The target was immunity protein Imm1 from Micromonospora, or possibly one domain of it. Its site was a surface of strands, helices and loops that mixed hydrophobic and charged side chains, and the binder was an antibody Fv.

Target sequence: MKTVGFFRELGPEPVEVYAESIHDHLAASPLPDATLVTRYLRDGHGLIDVMGAERDVLGSGRFLVGGASVMTDGTWLWRDDLQFYLATYHVRLPEEFLALVRANDYQVPDLPIEELRAASKEAMRILGYHQAPFPPPP

Starting binder: VH: QVQLQQPGAELVMPGASVKLSCKASGYTSTNDKMHWVKQRPGEGLEWIGEIRLSGYTTNDNQKFKGKATLTVDKSSSTAYMQLSSLTSEDSAVYYCARFLFLIEDLGLSTYWGQGTSVTVSS VL: DIQMTQSPSSLSASLGGKVTITCKASQDIYRVLAWYQHKPGKGPRLLIHYASTLQPGIPSRFSGSGSGRDYSFSISNLEPVDIATYYCLQLIVVYTFGAGTKLELK

Co-folded model of the target and the binder:
């Protein structure tokens, strides 16, 4: 499975998936189809529910409830706060991801529960969930 | 302040259906998740599923497939759970819950409705 | 589905004491586990997420630990306000609760 929206500022521990800075992924203007892509991200299948609030790392002072929760369409993994960063700050998404979303006519495919269970196991391996948690910010 | 309002009790006949309501008041967002939980007398909690207040079901328990259907009326911020083909095993208290939301001055919190007691008469 | 075996089902303890509650998963849950406090007539209160991370505003006398299948929750310096039922909840689809532990004072 592939990942989108996992930025260094969102995971303070150095995990490979969180290697890139969100600041290097800001577009000057929104996607022409930003509303539809945002809805696709919202409508993803929930794999892992994280019971925290995530700070907006781009400075609005807002907190994003459950922002670290992990979503999927069966091919890609993303954080539930990605929809906020796309809608608010025009975060740049990989062209391969956008191509898939558009090819699906902005509809998240239905997935059977067995595929969701398999996806959750793969997500935990990819995201390093077997690692010790990072300490809370000071 | 946030509250979840549920009716107190429902008395229903075997084989019938019932639609349980959960009205959210106070701060809500269409991205918020509403959870449904079953508790039979003297038993533990059993998660049924979750639905965003936008009406999209993000996750549910396969044990309740065909038994429970989750919906939302977005205009009234009311979540619904329909239970179908009722049997005595469906007699339980059914809670709606927001497992997590932010209160700016108080931090993270969870809220449960007071629960609806469903009794399936034999 | 992932089964959560919570022990003990009830506890009696003295003010100022320490208690420990355990949850064992039927498979590895990779620390994706929360601890809740539930008092009659009130909504459940999230204490700990990701096995060991205290929620903001939760006193440091609450703690959690564990990995793999084996998780613990402890309360030190017990206060009367801590009388409640405590649940673990695993948050990998499909979500499952422990059976609960009722804490009483001696």
């Amino acid at each position: 499975m592939k990942t989108v929206g996992f930025f260094r500022e969102l995971g303070p521990e150095p995990v490979e998936v969180y290697a890139e800075s969100i600041h290097d992924h800001l577009a000057a203007s929104p996607l022409p189809d930003a509303t539809l892509v945002t809805r696709y991200l919202r409508d993803g299948h929930g794999l892992i529910d994280v019971m925290g609030a995530e700070r907006d790392v781009l400075g609005s002072g807002r907190f994003l409830v459950g922002g670290a929760s992990v979503m999927t369409d069966g091919t890609w993994l993303w954080r539930d706060d990605l929809q906020f960063y796309l809608a608010t700050y025009h975060v740049r998404l990989p062209e391969e991801f956008l191509a898939l979303v558009r090819a699906n006519d902005y509809q998240v495919p239905d997935l059977p529960i067995e595929e969701l269970r398999a996806a959750s196991k793969e997500a935990m391996r990819i995201l390093g969930y077997h690692q010790a948690p990072f300490p809370p910010p000071p | 302040q946030v509250q979840l309002q549920q009716p107190g009790a429902e008395l229903v006949m075997p084989g019938a259906s019932v639609k349980l309501s959960c009205k959210a008041s106070g701060y809500t967002s269409t991205n918020d998740k509403m959870h449904w939980v079953k508790q039979r007398p003297g038993e533990g909690l059993e998660w049924i599923g979750e639905i965003r207040l936008s009406g999209y079901t993000t996750n549910d328990n396969q044990k309740f497939k065909g038994k429970a259907t989750l919906t939302v009326d977005k205009s009234s911020s009311t979540a619904y759970m329909q239970l179908s083909s009722l049997t005595s095993e469906d007699s339980a208290v059914y809670y709606c819950a927001r497992f997590l939301f932010l209160i700016e001055d108080l931090g993270l919190s969870t809220y449960w409705g007071q629960g609806t007691s469903v009794t399936v008469s034999s | 589905d992932i089964q959560m075996t919570q022990s003990p089902s009830s506890l009696s303890a003295s003010l100022g004491g320490k208690v420990t509650i355990t949850c064992k998963a039927s498979q590895d849950i990779y620390r994706v586990l929360a601890w809740y406090q539930h008092k009659p007539g009130k909504g459940p209160r999230l204490l700990i997420h990701y096995a060991s991370t205290l929620q903001p505003g939760i006193p440091s006398r609450f703690s959690g630990s564990g990995s793999g299948r084996d998780y613990s929750f402890s309360i030190s310096n017990l206060e009367p306000v801590d009388i409640a039922t405590y649940y673990c909840l695993q948050l990998i689809v499909v979500y499952t609760f422990g059976a609960g532990t009722k804490l009483e004072l001696k």

Nothing was measured experimentally: the structures and binding effects were all computational predictions. Numbering runs sequentially along each chain. Binder residues are labelled heavy or light, and the others belong to the target. Each round was built on and compared with the best design so far, called the reference.

Round 1 examined light histidine 49 to isoleucine with light threonine 53 to phenylalanine, and the predicted result was a loss of binding. The histidine had rested against target Met51 and hydrogen-bonded to its backbone, while the threonine only grazed Pro136. Isoleucine's side chain cannot make that bond, but the variant had no reliable pose, and neither replacement was tested alone.

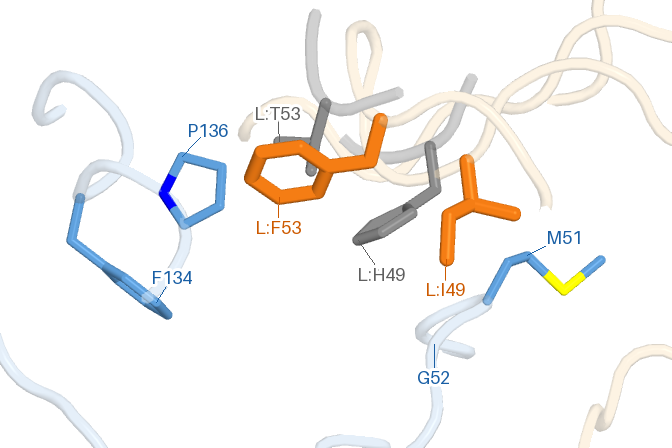
Light histidine 49 to isoleucine and threonine 53 to phenylalanine, overlaid on the reference pose near Met51 and Pro136, with old side chains gray, new ones orange and target residues blue. Each close-up shows one of several predicted models, with close polar atoms joined by dashes; some don't hold up in repeat predictions, and the text doesn't count them.

In round 2, heavy glutamate 50 to aspartate made the antibody bind worse in the prediction. The glutamate, in CDR-H2, sat near the similarly charged target Asp49. Aspartate shortened the side chain while keeping the charge, and without a dependable pose the cause of the loss stayed unclear.

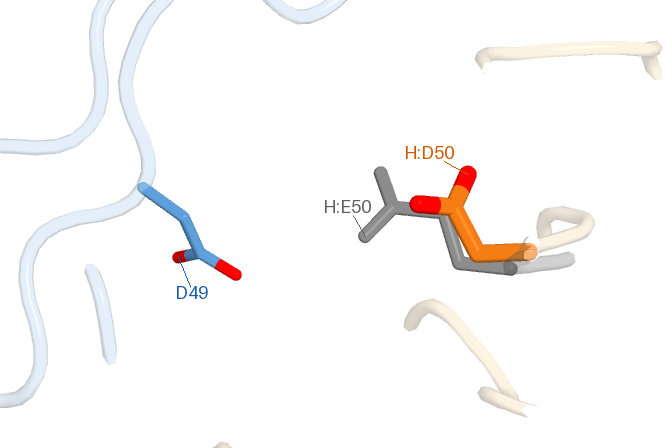
Heavy glutamate 50 to aspartate, overlaid on the reference pose beside target Asp49.

What heavy asparagine 59 to leucine did in round 3 was reduce predicted binding sharply. The asparagine only brushed target Gly46, and the variant could not be placed with confidence. So slight a contact did not explain the loss, though the polar amide may have supported the local structure.

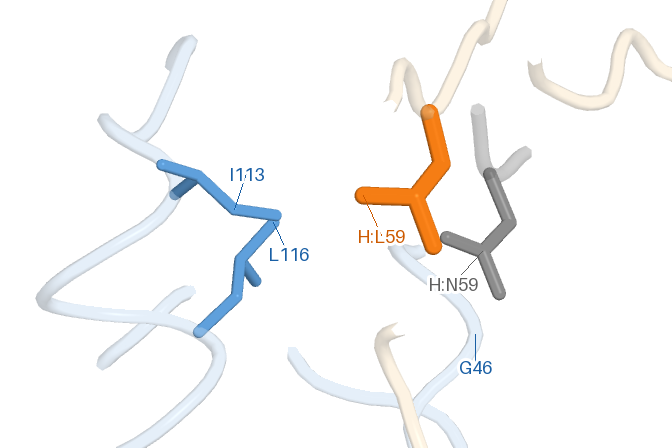
Heavy asparagine 59 to leucine near target Gly46, Ile113 and Leu116.

The outcome of round 4, heavy arginine 52 to lysine, was a large loss in predicted binding. The arginine had lain against target Arg42, hydrogen-bonded to its backbone and formed a salt bridge with Asp80. No trustworthy pose emerged with lysine. Charge alone was apparently insufficient, perhaps because arginine's broad guanidinium group can serve several partners at once.

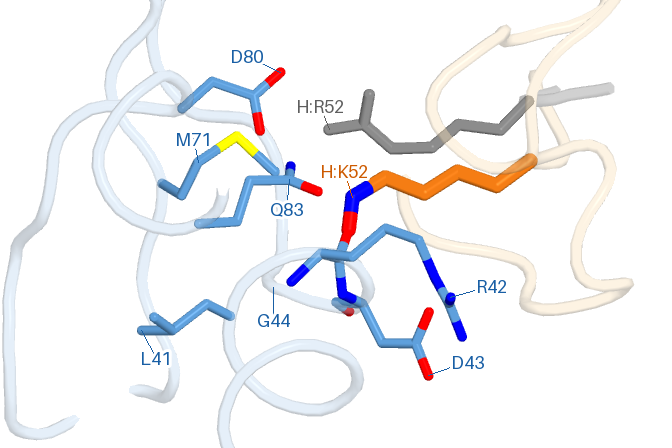
Heavy arginine 52 to lysine among target residues including Arg42 and Asp80.

Under light arginine 31 to leucine and light histidine 49 to tryptophan, in round 5, computed affinity moved steeply downward. The arginine had leaned on target Pro133 and the histidine on Met51, and the variant's pose was uncertain. Both unfavorable pairs had removed light His49, which suggested that it mattered without proving it.

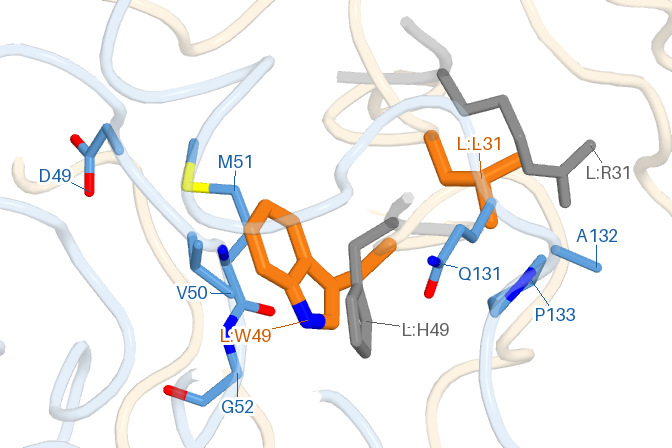
Light arginine 31 to leucine and histidine 49 to tryptophan, overlaid on the reference pose near target Pro133 and Met51.

With heavy leucine 106 to arginine applied in round 6, predicted binding was enhanced, and the variant became the reference. Neither side chain at this CDR-H3 position held a steady target contact in that comparison. Elsewhere, light Val93 gained packing against target Leu116, so the benefit may have been indirect.

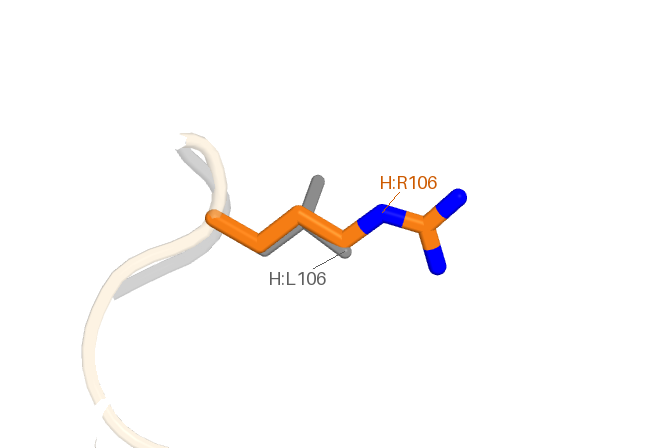
Heavy leucine 106 to arginine, with no target residue near enough to draw.

Round 7 examined heavy tyrosine 56 to arginine, and the result was a predicted gain that was carried forward. Both side chains packed against target Asp43 and hydrogen-bonded to its backbone, while light Thr53 lost its contact with Pro136. A positive charge plausibly suited the acidic neighbor, although no salt bridge appeared.

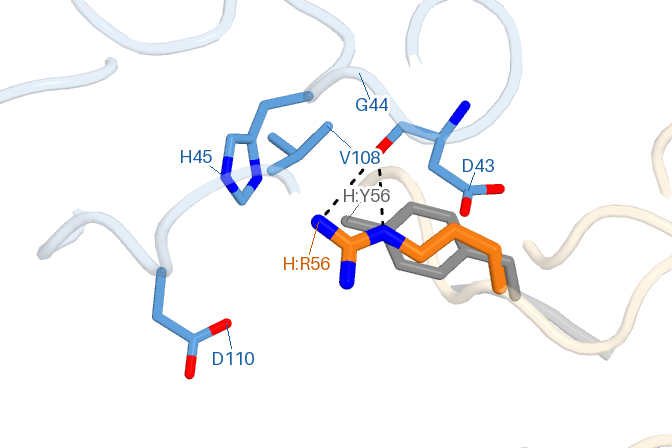
Heavy tyrosine 56 to arginine near target Asp43, His45 and Asp110.

In round 8, heavy phenylalanine 101 to tyrosine and heavy glycine 107 to serine made the modelled antibody bind better, and both were kept. The tyrosine preserved the ring's packing against target Leu64, Gln83 and Phe84 and the backbone pairing with Val65. It also added a hydrogen bond to the Asp80 backbone, as its hydroxyl would allow. Heavy position 107 had no stable contact before or after. The new bond was an appealing explanation, but the serine's share could not be separated.

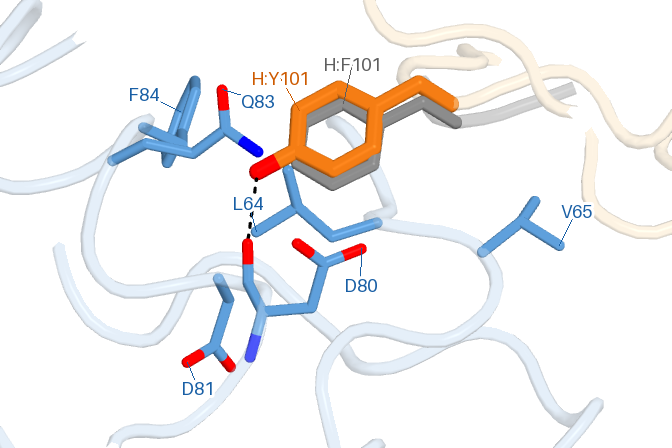
Heavy phenylalanine 101 to tyrosine among target Leu64, Val65, Asp80, Gln83 and Phe84.

What heavy leucine 100 to phenylalanine did in round 9 was cut predicted binding severely. The leucine by then only skimmed target Val65, as did the phenylalanine. However, light Arg31 lost contact with Pro133 and light Val93 with Leu116. The larger ring may have disturbed how the Fv sat without gaining any packing itself.

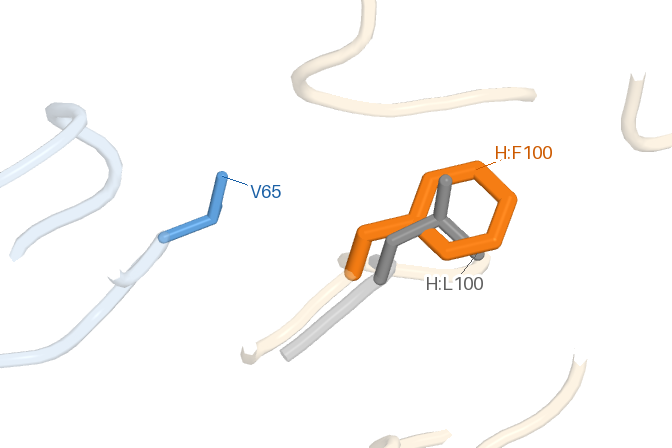
Heavy leucine 100 to phenylalanine beside target Val65.

The outcome of round 10, light valine 93 to threonine with light tyrosine 95 to lysine, was a large predicted loss. In CDR-L3, the valine had paired backbones with target Leu47 and packed against Leu47 and Leu116, while the tyrosine touched and hydrogen-bonded to Asp49. The variant adopted a different pose in which neither new residue had a lasting contact. Threonine resembles valine in shape, but its hydroxyl may have suited those leucines poorly.

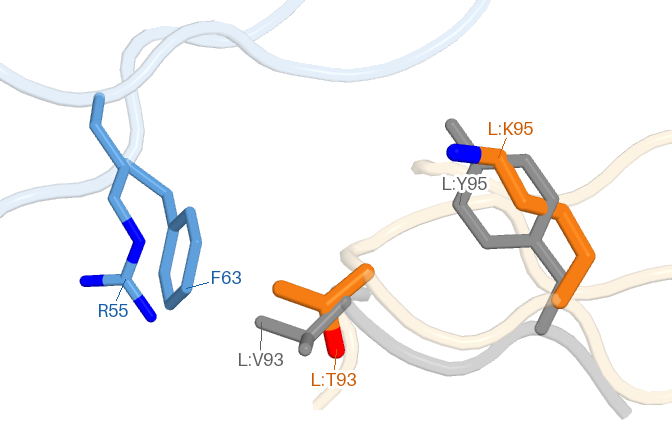
Light valine 93 to threonine and tyrosine 95 to lysine near target Arg55 and Phe63, with the reference overlaid on the variant's pose.

Under heavy lysine 33 to arginine, in round 11, predicted affinity hardly moved, and the reference stood. The lysine had made only glancing contact with target Asp80, whereas the arginine formed a salt bridge with Asp49. An extra ion pair therefore did not guarantee a better design.

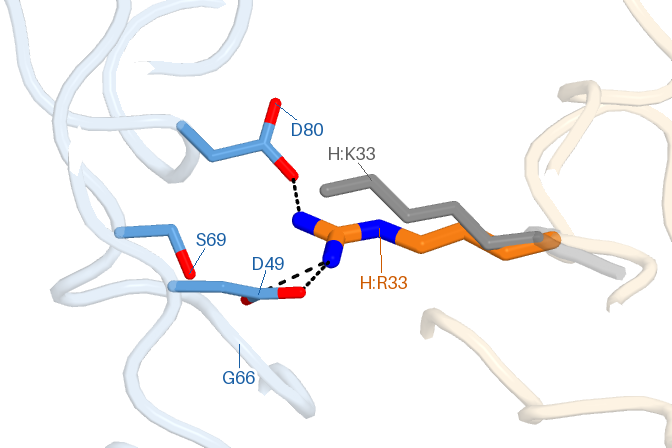
Heavy lysine 33 to arginine near target Asp49 and Asp80.

With heavy phenylalanine 99 to arginine applied in round 12, binding was expected to improve, and this became the reference. The phenylalanine had packed against target Met51. The arginine instead formed a salt bridge with Asp49 and lay against Val65. Unlike round 11, this replacement added a positive charge near Asp49, which may explain the difference.

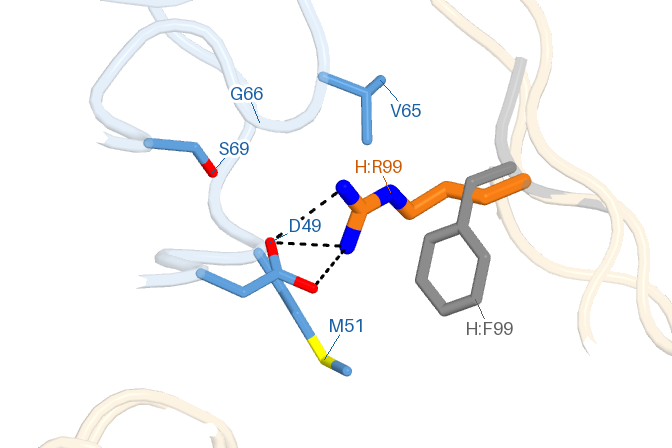
Heavy phenylalanine 99 to arginine near target Asp49, Met51 and Val65.

Round 13 examined light tyrosine 50 to histidine, and the result was rough parity in predicted binding, so the tyrosine stayed. It had packed against target Tyr129, while the smaller histidine made no persistent contact. That packing appeared dispensable.

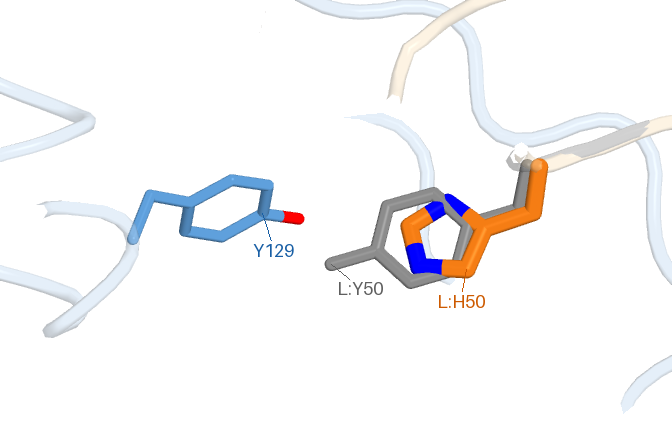
Light tyrosine 50 to histidine beside target Tyr129.

In round 14, light tyrosine 30 to tryptophan made little difference to computed binding and was not kept. Both rings lay against target Met124, Tyr129 and His130. This patch seemed to accept either aromatic without rewarding the larger one.

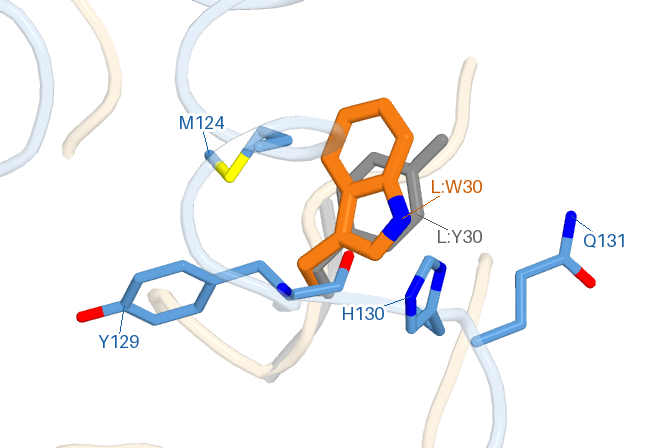
Light tyrosine 30 to tryptophan near target Met124, Tyr129 and His130.

What light tyrosine 95 to threonine did in round 15 was leave predicted binding about as it was, and the reference remained. The short threonine gave up both the packing and the hydrogen bond with target Asp49. Heavy Arg99, by then paired with that aspartate, may have made them redundant.

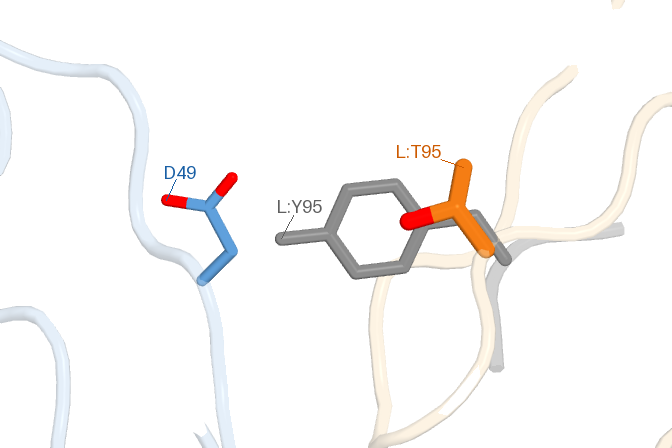
Light tyrosine 95 to threonine beside target Asp49.

The outcome of round 16, heavy arginine 56 to asparagine with light tyrosine 95 to lysine, was no clear change in predicted binding, and neither was adopted. The asparagine still touched target Asp43 but lost the backbone hydrogen bond. The lysine packed against Asp49 and formed a salt bridge with it, and light Tyr50 gained a hydrogen bond to the Phe134 backbone. Gains and losses may have cancelled. Tolerance of the lysine here pointed toward the threonine as the problem in round 10, although the reference had changed in between.

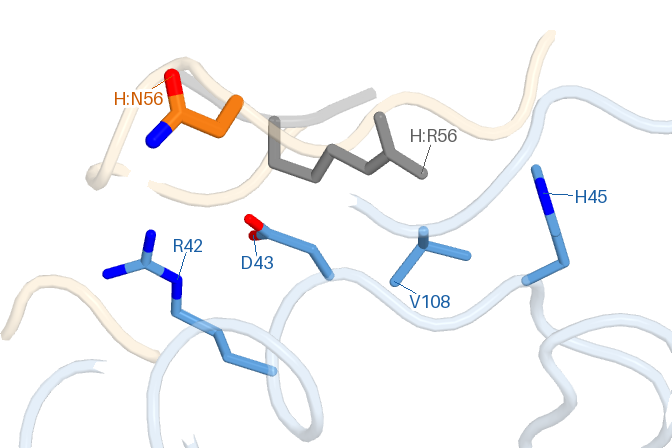
Heavy arginine 56 to asparagine near target Arg42, Asp43 and His45.

Under heavy glutamate 50 to histidine, in round 17, computed affinity stayed roughly level, and the glutamate was retained. Histidine removed the like-charge pairing with target Asp49 but made no steady contact itself. Heavy Asn59 gained a hydrogen bond to the Gly46 backbone, and light Val93 gained packing against Ile113. The apparent repulsion was probably not a major handicap.

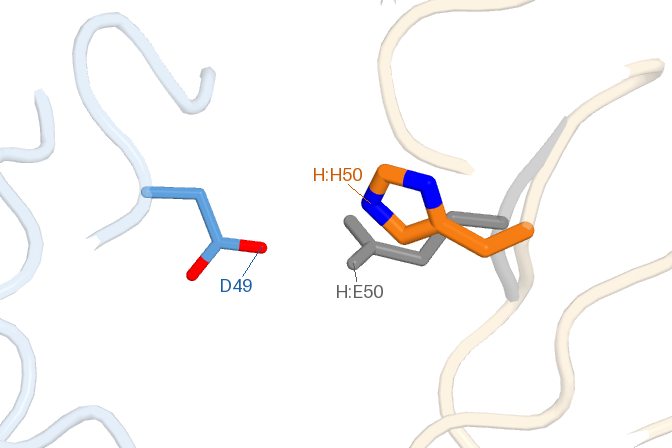
Heavy glutamate 50 to histidine beside target Asp49.

The best design was the reference from round 12, predicted to bind far better than the start and modelled with a confident interface. Its replacements were all in the heavy chain: Arg56, Arg99, Tyr101, Arg106 and Ser107. In this model, heavy Arg106 did reach the target, packing against Phe63 near the similarly charged Arg55.

Final binder: VH: QVQLQQPGAELVMPGASVKLSCKASGYTSTNDKMHWVKQRPGEGLEWIGEIRLSGRTTNDNQKFKGKATLTVDKSSSTAYMQLSSLTSEDSAVYYCARRLYLIEDRSLSTYWGQGTSVTVSS VL: DIQMTQSPSSLSASLGGKVTITCKASQDIYRVLAWYQHKPGKGPRLLIHYASTLQPGIPSRFSGSGSGRDYSFSISNLEPVDIATYYCLQLIVVYTFGAGTKLELK

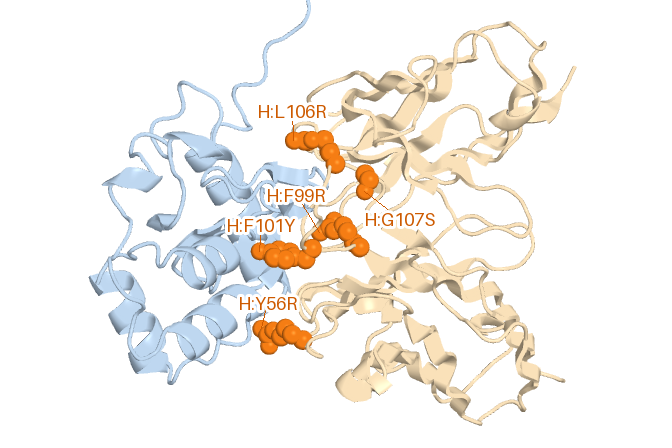
The whole final complex, with the target pale blue, the binder pale orange and side chains that differ from the start as orange spheres.

The predictions favored arginine facing the target's acidic residues: heavy 52 at Asp80, heavy 99 at Asp49 and, less decisively, heavy 56 at Asp43. Backbone pairing also carried the modelled interface, joining light Leu91 and Val93 to target Asp49 and Leu47, and heavy Tyr101 and Ile103 to Val65 and Phe63. Around these bonds, the models favored an aromatic ring at heavy 101 against Leu64 and Phe84, and probably a small hydrophobic side chain at light 93. Light 30 accepted either aromatic tried, while light 50 and 95 tolerated smaller residues.

The predictions argued against lysine at heavy 52, aspartate at heavy 50, leucine at heavy 59 and phenylalanine at heavy 100. More tentatively, since those replacements came in pairs, they favored keeping light His49 beside Met51 and avoiding a polar side chain at light 93.